The target was a DNA-binding MarR family transcriptional regulator from Nonomuraea.

Target sequence: MSSDPPGFELPLRLFMGFRMIIDELHAELARQGHPDVRPMHGFVMQAVGPHGTTAVDLGRTLGVSKQAAGKTIDTLERLGYVERSTDPADSRRKIVKLTPHGIDALMKSAAIFDDLRRTWSHTLGEDRLRALEEDLRTMTPPDFFRLDIPGWFGGL

Starting minibinder sequence: MKKLTVKEIVEIVIKELKKRLLKKGKEKEYKLAKDNVYWLEDSFGDFQEFFEILLAGLVAIFEGVINN

Folding the sequences together gives this model.
Amino acid sequence: MSSDPPGFELPLRLFMGFRMIIDELHAELARQGHPDVRPMHGFVMQAVGPHGTTAVDLGRTLGVSKQAAGKTIDTLERLGYVERSTDPADSRRKIVKLTPHGIDALMKSAAIFDDLRRTWSHTLGEDRLRALEEDLRTMTPPDFFRLDIPGWFGGL
Amino acid sequence: MKKLTVKEIVEIVIKELKKRLLKKGKEKEYKLAKDNVYWLEDSFGDFQEFFEILLAGLVAIFEGVINN
Repeated sequence: MSSDPPGFELPLRLFMGFRMIIDELHAELARQGHPDVRPMHGFVMQAVGPHGTTAVDLGRTLGVSKQAAGKTIDTLERLGYVERSTDPADSRRKIVKLTPHGIDALMKSAAIFDDLRRTWSHTLGEDRLRALEEDLRTMTPPDFFRLDIPGWFGGL
Repeated sequence: MKKLTVKEIVEIVIKELKKRLLKKGKEKEYKLAKDNVYWLEDSFGDFQEFFEILLAGLVAIFEGVINN
């Protein structure tokens, strides 16, 4: 073919696909008892993990400040997804752990992603879907949280 | 140092999108870009550095669309 799609088509389609999957996940989570979970909440709860973490370590894992991590922890605690307790190894520190409600949200999220994958498999075929997943893995670095702040507002 | 809030960043970006798209008759492109900017704010605004990275990517995508 003499007309390749323009270069922006690839990132546009990746962004649209990501958004479609995320919107479908949250619509279904709302139906299953989690109407207030936002996309970043899922990433934060995954980073909290099965044994809990501190706000400092959570910030390090997610590539954000302790203060930014703490703000999201405050929101998740208010919504009933995490709780804070005193670190038994250091009484000056708080450990953030998932509640049963938080664990339920993550388990339901995993199941919903599996259902969405099956939907895509029906449309694309399993072999094509697996090839797409492998190609994306090949093209993406493992370090998700390397940040360069863009200069769109430079000089301010 | 001057650090804008997420809300202030969104206001600036929406004003710029109006100037570059809506006022030049590209209403469909403006509506699409605006909807995605608000989606990013709603989805990731609590983590400002992450939001800014995604917003920069979204803006770059729409600059490509504007020029084609």

All structures and binding effects described here were predicted by computation, and none was measured.

## Round 1: Ala56Phe

For Ala56Phe, the model expected binding to hold about steady. Position 56, in the binder's third helix, had no lasting contact with the target as either alanine or phenylalanine. Binder Phe50 picked up packing against target Ile149, but with no evident benefit, and the starting design was kept.

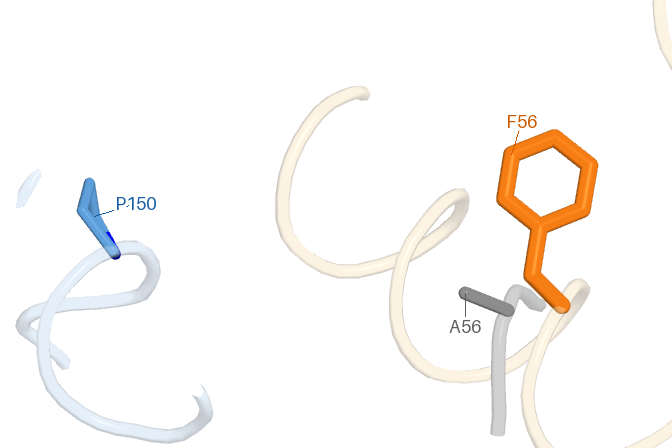
Ala56Phe is shown with target Pro150, with the old side chain in gray, the new one in orange and the target in blue. Throughout, dashed lines are the polar contacts of just the one model drawn; the text goes by what most predictions agree on, which may be fewer bonds.

## Round 2: Phe62Tyr

With Phe62Tyr in place, the binder was predicted to bind far more tightly. The phenylalanine in helix 3 had made no consistent target contact, whereas tyrosine grazed target Leu12, and binder Leu32 settled against target Met16. The added hydroxyl may have suited a partly exposed edge of the interface, though these modest changes did not fully explain so large a gain. This became the best design so far.

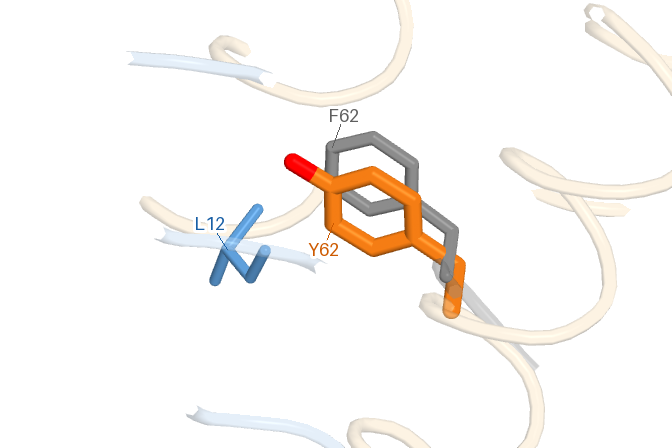
Phe62Tyr is shown with target Leu12.

## Round 3: Ile61Phe

Relative to the best design so far, Ile61Phe made the modelled interaction much weaker. Isoleucine in helix 3 packed against target Pro11 and Leu12, and phenylalanine kept those partners while also reaching target Phe15. The extra contact evidently did not mean a better fit, perhaps because the rigid ring was too bulky for a space that isoleucine already filled. Isoleucine stayed.

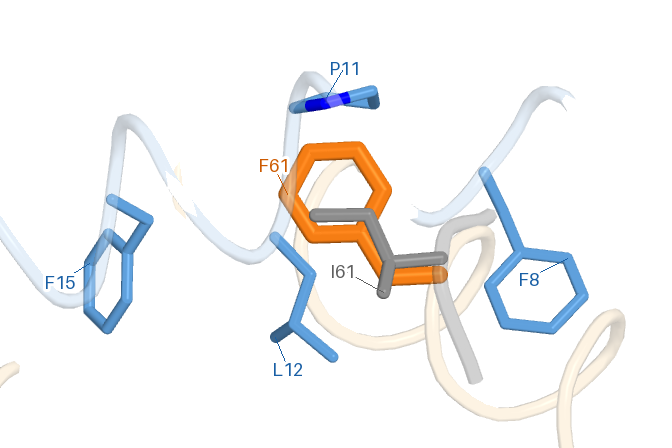
Ile61Phe is shown with target Phe8, Pro11, Leu12 and Phe15.

## Round 4: Asn36Leu

The predicted outcome of Asn36Leu was a loss of binding. Asparagine in helix 2 lay against target Phe15 and hydrogen-bonded to target Arg19. Leucine preserved the packing, but its side chain could not form that bond. A new backbone hydrogen bond between binder Asp35 and target Arg19 apparently did not compensate, and the replacement was dropped.

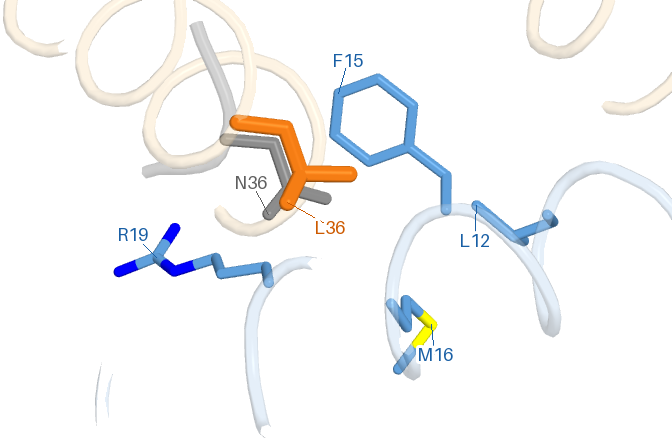
Asn36Leu is shown with target Leu12, Phe15, Met16 and Arg19.

## Round 5: Gly64Leu

For Gly64Leu, the model expected binding to fall sharply. Glycine in helix 3 only brushed target Phe8, while leucine packed against it. Leucine on an aromatic ring is usually a reasonable pairing, but here it may have crowded a spot where binder Val65 and Asn68 already met that ring. Glycine was retained.

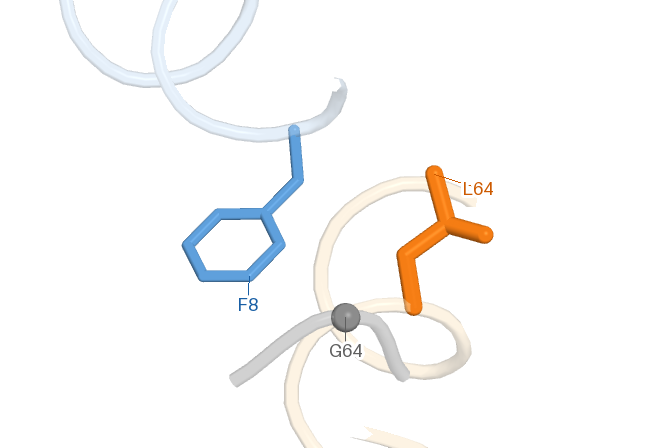
Gly64Leu is shown with target Phe8.

## Round 6: Leu55Phe

Once it carried Leu55Phe, the binder was predicted to bind far more loosely. Neither residue at this helix 3 position had a stable target contact, yet binder Leu40 lost its packing against target Phe15. That suggested an indirect effect, with the larger ring disturbing how the binder's helices sat together. The replacement was discarded.

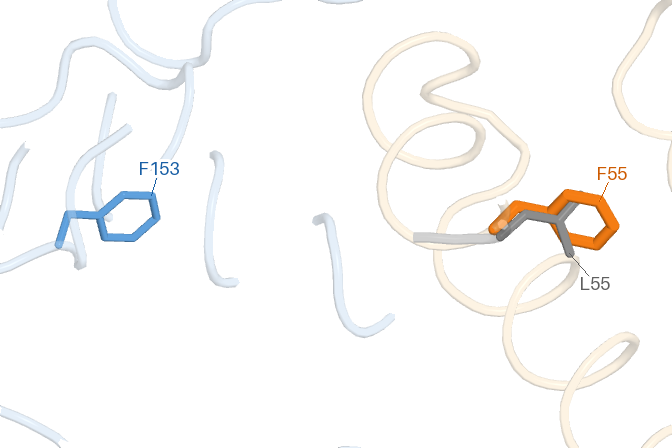
Leu55Phe is shown with target Phe153.

## Round 7: Leu58Met

Compared with the best design so far, Leu58Met weakened the computed interaction. Both side chains reached from helix 3 to target Phe15, so the contacts alone did not explain the loss. Branched leucine may have fitted the ring more snugly than flexible methionine, and it was kept.

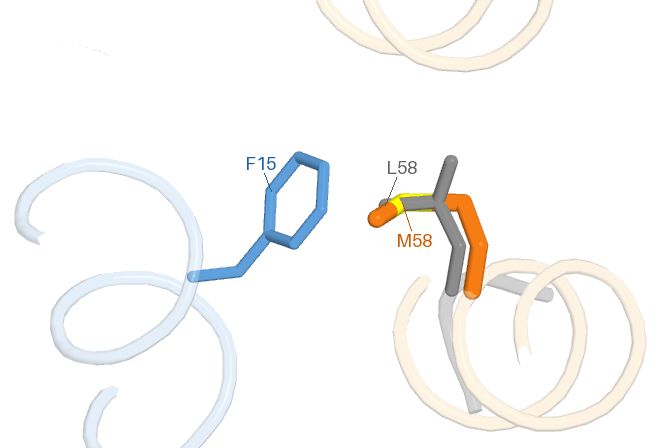
Leu58Met is shown with target Phe15.

## Round 8: Val13Glu

The outcome of Val13Glu for predicted binding was essentially no change. This helix 1 position did not engage the target steadily with either side chain. A salt bridge appeared elsewhere, between binder Asp46 and target Arg38, but brought no clear advantage, and the replacement was not carried forward.

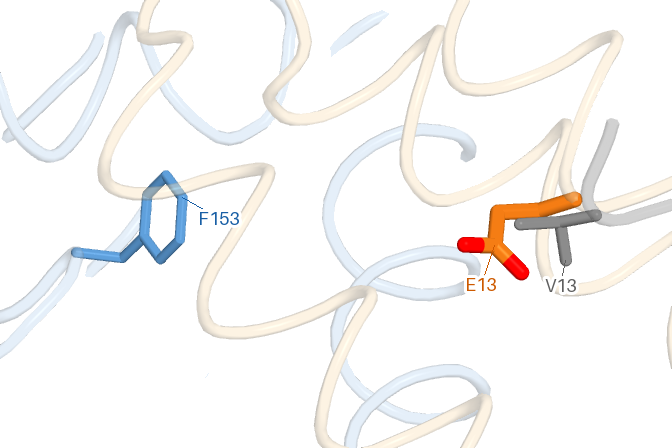
Val13Glu is shown with target Phe153.

## Round 9: Phe47Asn

For Phe47Asn, the model expected binding to rise. Phenylalanine, in the loop between helices 2 and 3, had packed against target Met40, Val44, Leu62, Val64, Ala68 and Thr72. Asparagine kept the packing with Met40 and Ala68 and formed hydrogen bonds to Thr72 and the Ala68 backbone.

Its neighbors gained too: binder Asp46 hydrogen-bonded to target His41, while binder Glu49 bonded to target Ser65 and rested against target Ala68. The smaller polar residue probably let the loop settle where hydrogen bonds outweighed the lost hydrophobic contact. Phe47Asn joined Phe62Tyr in the best design so far.

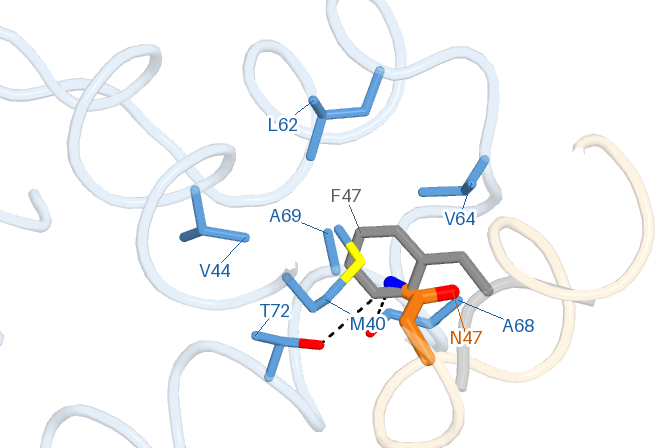
Phe47Asn is shown with target Met40, Val44, Leu62, Val64, Ala68, Ala69 and Thr72.

## Round 10: Ile53Arg

With Ile53Arg added, the binder was predicted to hold the target more tightly. Isoleucine in helix 3 had only skimmed target Gly63. Arginine packed against that glycine and hydrogen-bonded to the backbone of target Leu62 and Gly63. A long side chain ending in hydrogen-bond donors likely suited the backbone carbonyls available where a target helix gave way to a loop. The replacement was carried forward.

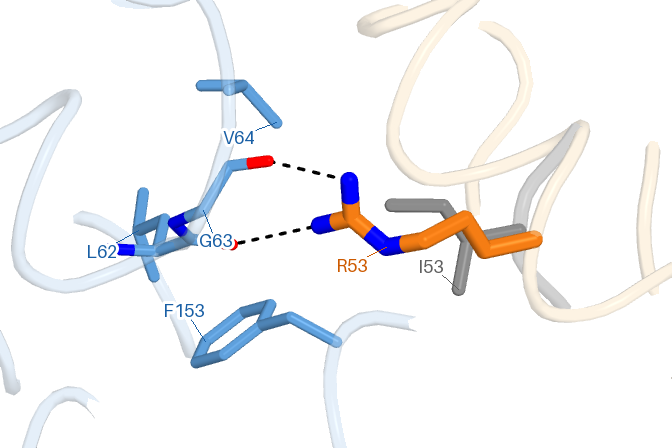
Ile53Arg is shown with target Leu62, Gly63, Val64 and Phe153.

## Round 11: Asp46Gly

Relative to the best design so far, Asp46Gly made the modelled interaction neither clearly stronger nor weaker. By this stage the loop aspartate had only glancing contact with target His41 and Thr72, and glycine still grazed Thr72. The side chain seemed to contribute little, but removing it offered no gain, so aspartate stayed.

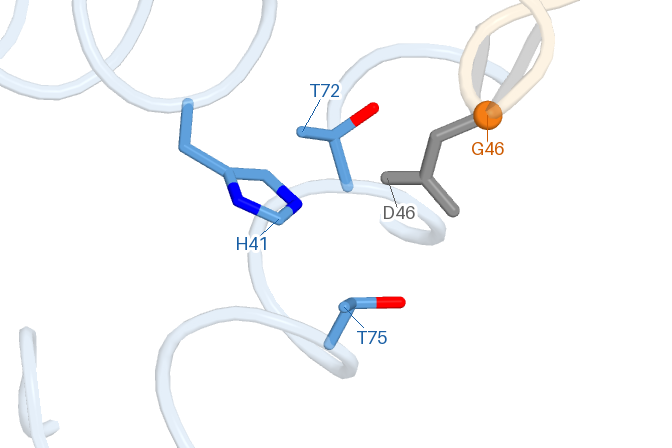
Asp46Gly is shown with target His41, Thr72 and Thr75.

## Round 12: Ser43Asp

The predicted outcome of Ser43Asp was a large loss of binding. Serine in helix 2 sat against target Pro39, and its backbone hydrogen-bonded to the backbone of target Met40. Aspartate still met Pro39 but lost that bond and brought a negative charge close to target Asp23.

Farther away, binder Glu49 lost its packing with target Ala68, and binder Arg53 lost its bond to target Leu62 and its packing with Gly63. Binder Phe50 gained contact with target Ile149. A poorer local fit, possibly compounded by repulsion, seemed to have shifted the interface, and serine was kept.

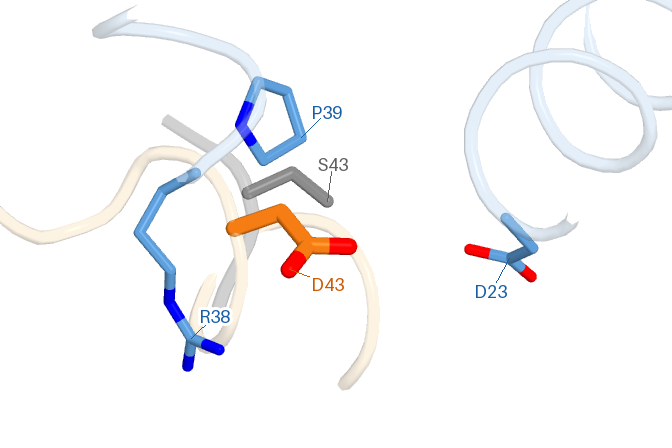
Ser43Asp is shown with target Asp23, Arg38 and Pro39.

## Round 13: Ser43Leu

For Ser43Leu, the model expected binding to fall steeply. Leucine also kept contact with target Pro39 while losing the backbone bond to Met40. Binder Asn47 no longer packed against target Met40, and binder Arg53 lost the same contacts as in the previous round. Since an uncharged residue also did harm, size was the likelier common cause: the backbones may have needed a small side chain to approach each other. Serine again stayed.

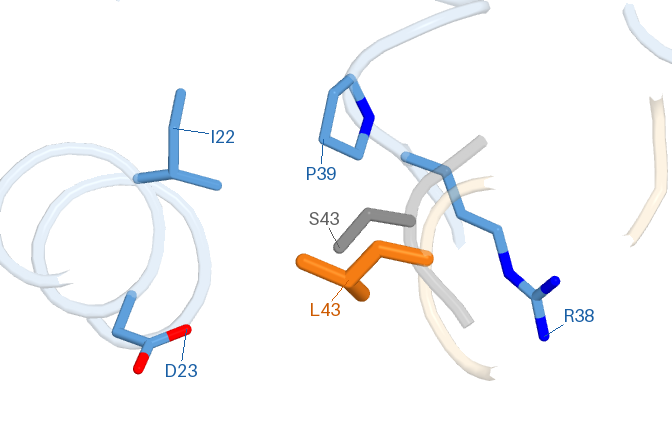
Ser43Leu is shown with target Ile22, Asp23, Arg38 and Pro39.

## Round 14: Leu40Phe

With Leu40Phe in place, the binder was predicted to bind more loosely. Both residues at this helix 2 position rested against target Phe15, leaving no change in contacts to account for the result. The ring may simply have fitted less well in a region shared with other binder side chains. Leucine was retained.

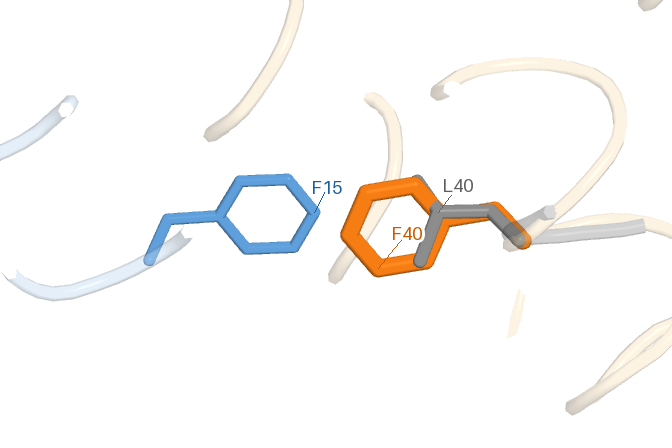
Leu40Phe is shown with target Phe15.

## Round 15: Glu49Ser

Against the best design so far, Glu49Ser made the computed interaction weaker. Glutamate in helix 3 lay along target Val64 and Ala68 and hydrogen-bonded to both the backbone and side chain of target Ser65. Serine, presumably too short, held none of these contacts. Binder Arg53 also lost its bond to target Leu62 and its packing with Gly63, although binder Asn47 gained contact with target Val64. Glutamate stayed.

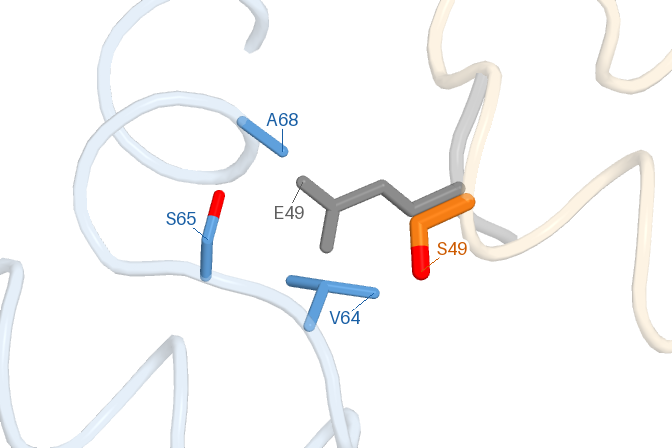
Glu49Ser is shown with target Val64, Ser65 and Ala68.

## Round 16: Arg53Gln

The outcome of Arg53Gln was little or no change in predicted binding. Glutamine kept the hydrogen bond to the backbone of target Gly63, while giving up the packing there and the bond to target Leu62. This suggested that reaching the backbone with a donor mattered more than carrying a positive charge. Arginine remained in the design.

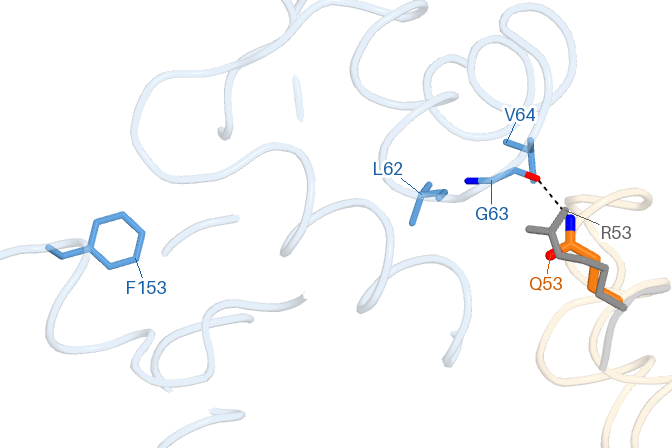
Arg53Gln is shown with target Leu62, Gly63, Val64 and Phe153.

## Round 17: Gly64Ser

For Gly64Ser, the model expected binding to stay about the same. Serine packed against target Phe8, which glycine had touched only lightly. Taken with the leucine result, this suggested room for a small side chain but not a bulky one. The replacement was not adopted.

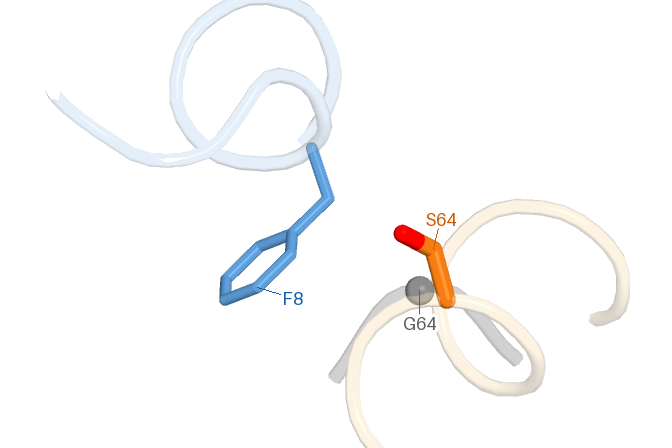
Gly64Ser is shown with target Phe8.

## The final design and what the predictions favored

The best design overall carried Phe47Asn/Ile53Arg/Phe62Tyr. It was predicted to bind far better than the starting design, and its interface was modelled with confidence.

Final sequence: MKKLTVKEIVEIVIKELKKRLLKKGKEKEYKLAKDNVYWLEDSFGDNQEFFERLLAGLVAIYEGVINN

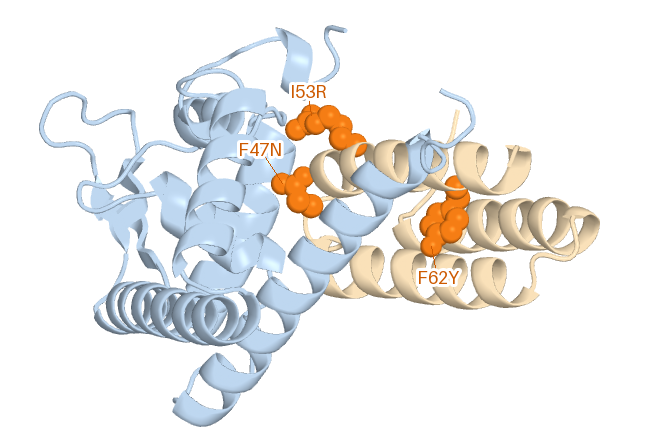
The whole final complex is shown with the target in pale blue, the binder in pale orange and the side chains of Phe47Asn/Ile53Arg/Phe62Tyr as orange spheres.

The predictions favored a binder that covered the target's helix from Phe8 to Asp23 with closely fitted, mostly hydrophobic side chains. Binder Leu40 and Leu58 on target Phe15, and binder Ile61 on target Pro11 and Leu12, each did better than the alternative tried. Tyrosine was preferred at binder position 62, beside target Leu12, and asparagine at 36, where it bonded to target Arg19. Binder Asp35 paired with that arginine, and binder Trp39, Phe44 and Phe50 supplied broad aromatic packing, though none of these was varied.

Around target Leu62 to Ala68, the predictions favored polar side chains able to reach the backbone: asparagine at binder position 47, glutamate at 49, and arginine or glutamine at 53. They also favored small residues where the chains came close, with serine at binder position 43 and glycine or serine at 64.

The changes to avoid in the binder, by these predictions, were added bulk at 43, a large residue at 64, phenylalanine at 40, 55 or 61, methionine at 58, and loss of the hydrogen bonds made by 36 and 49.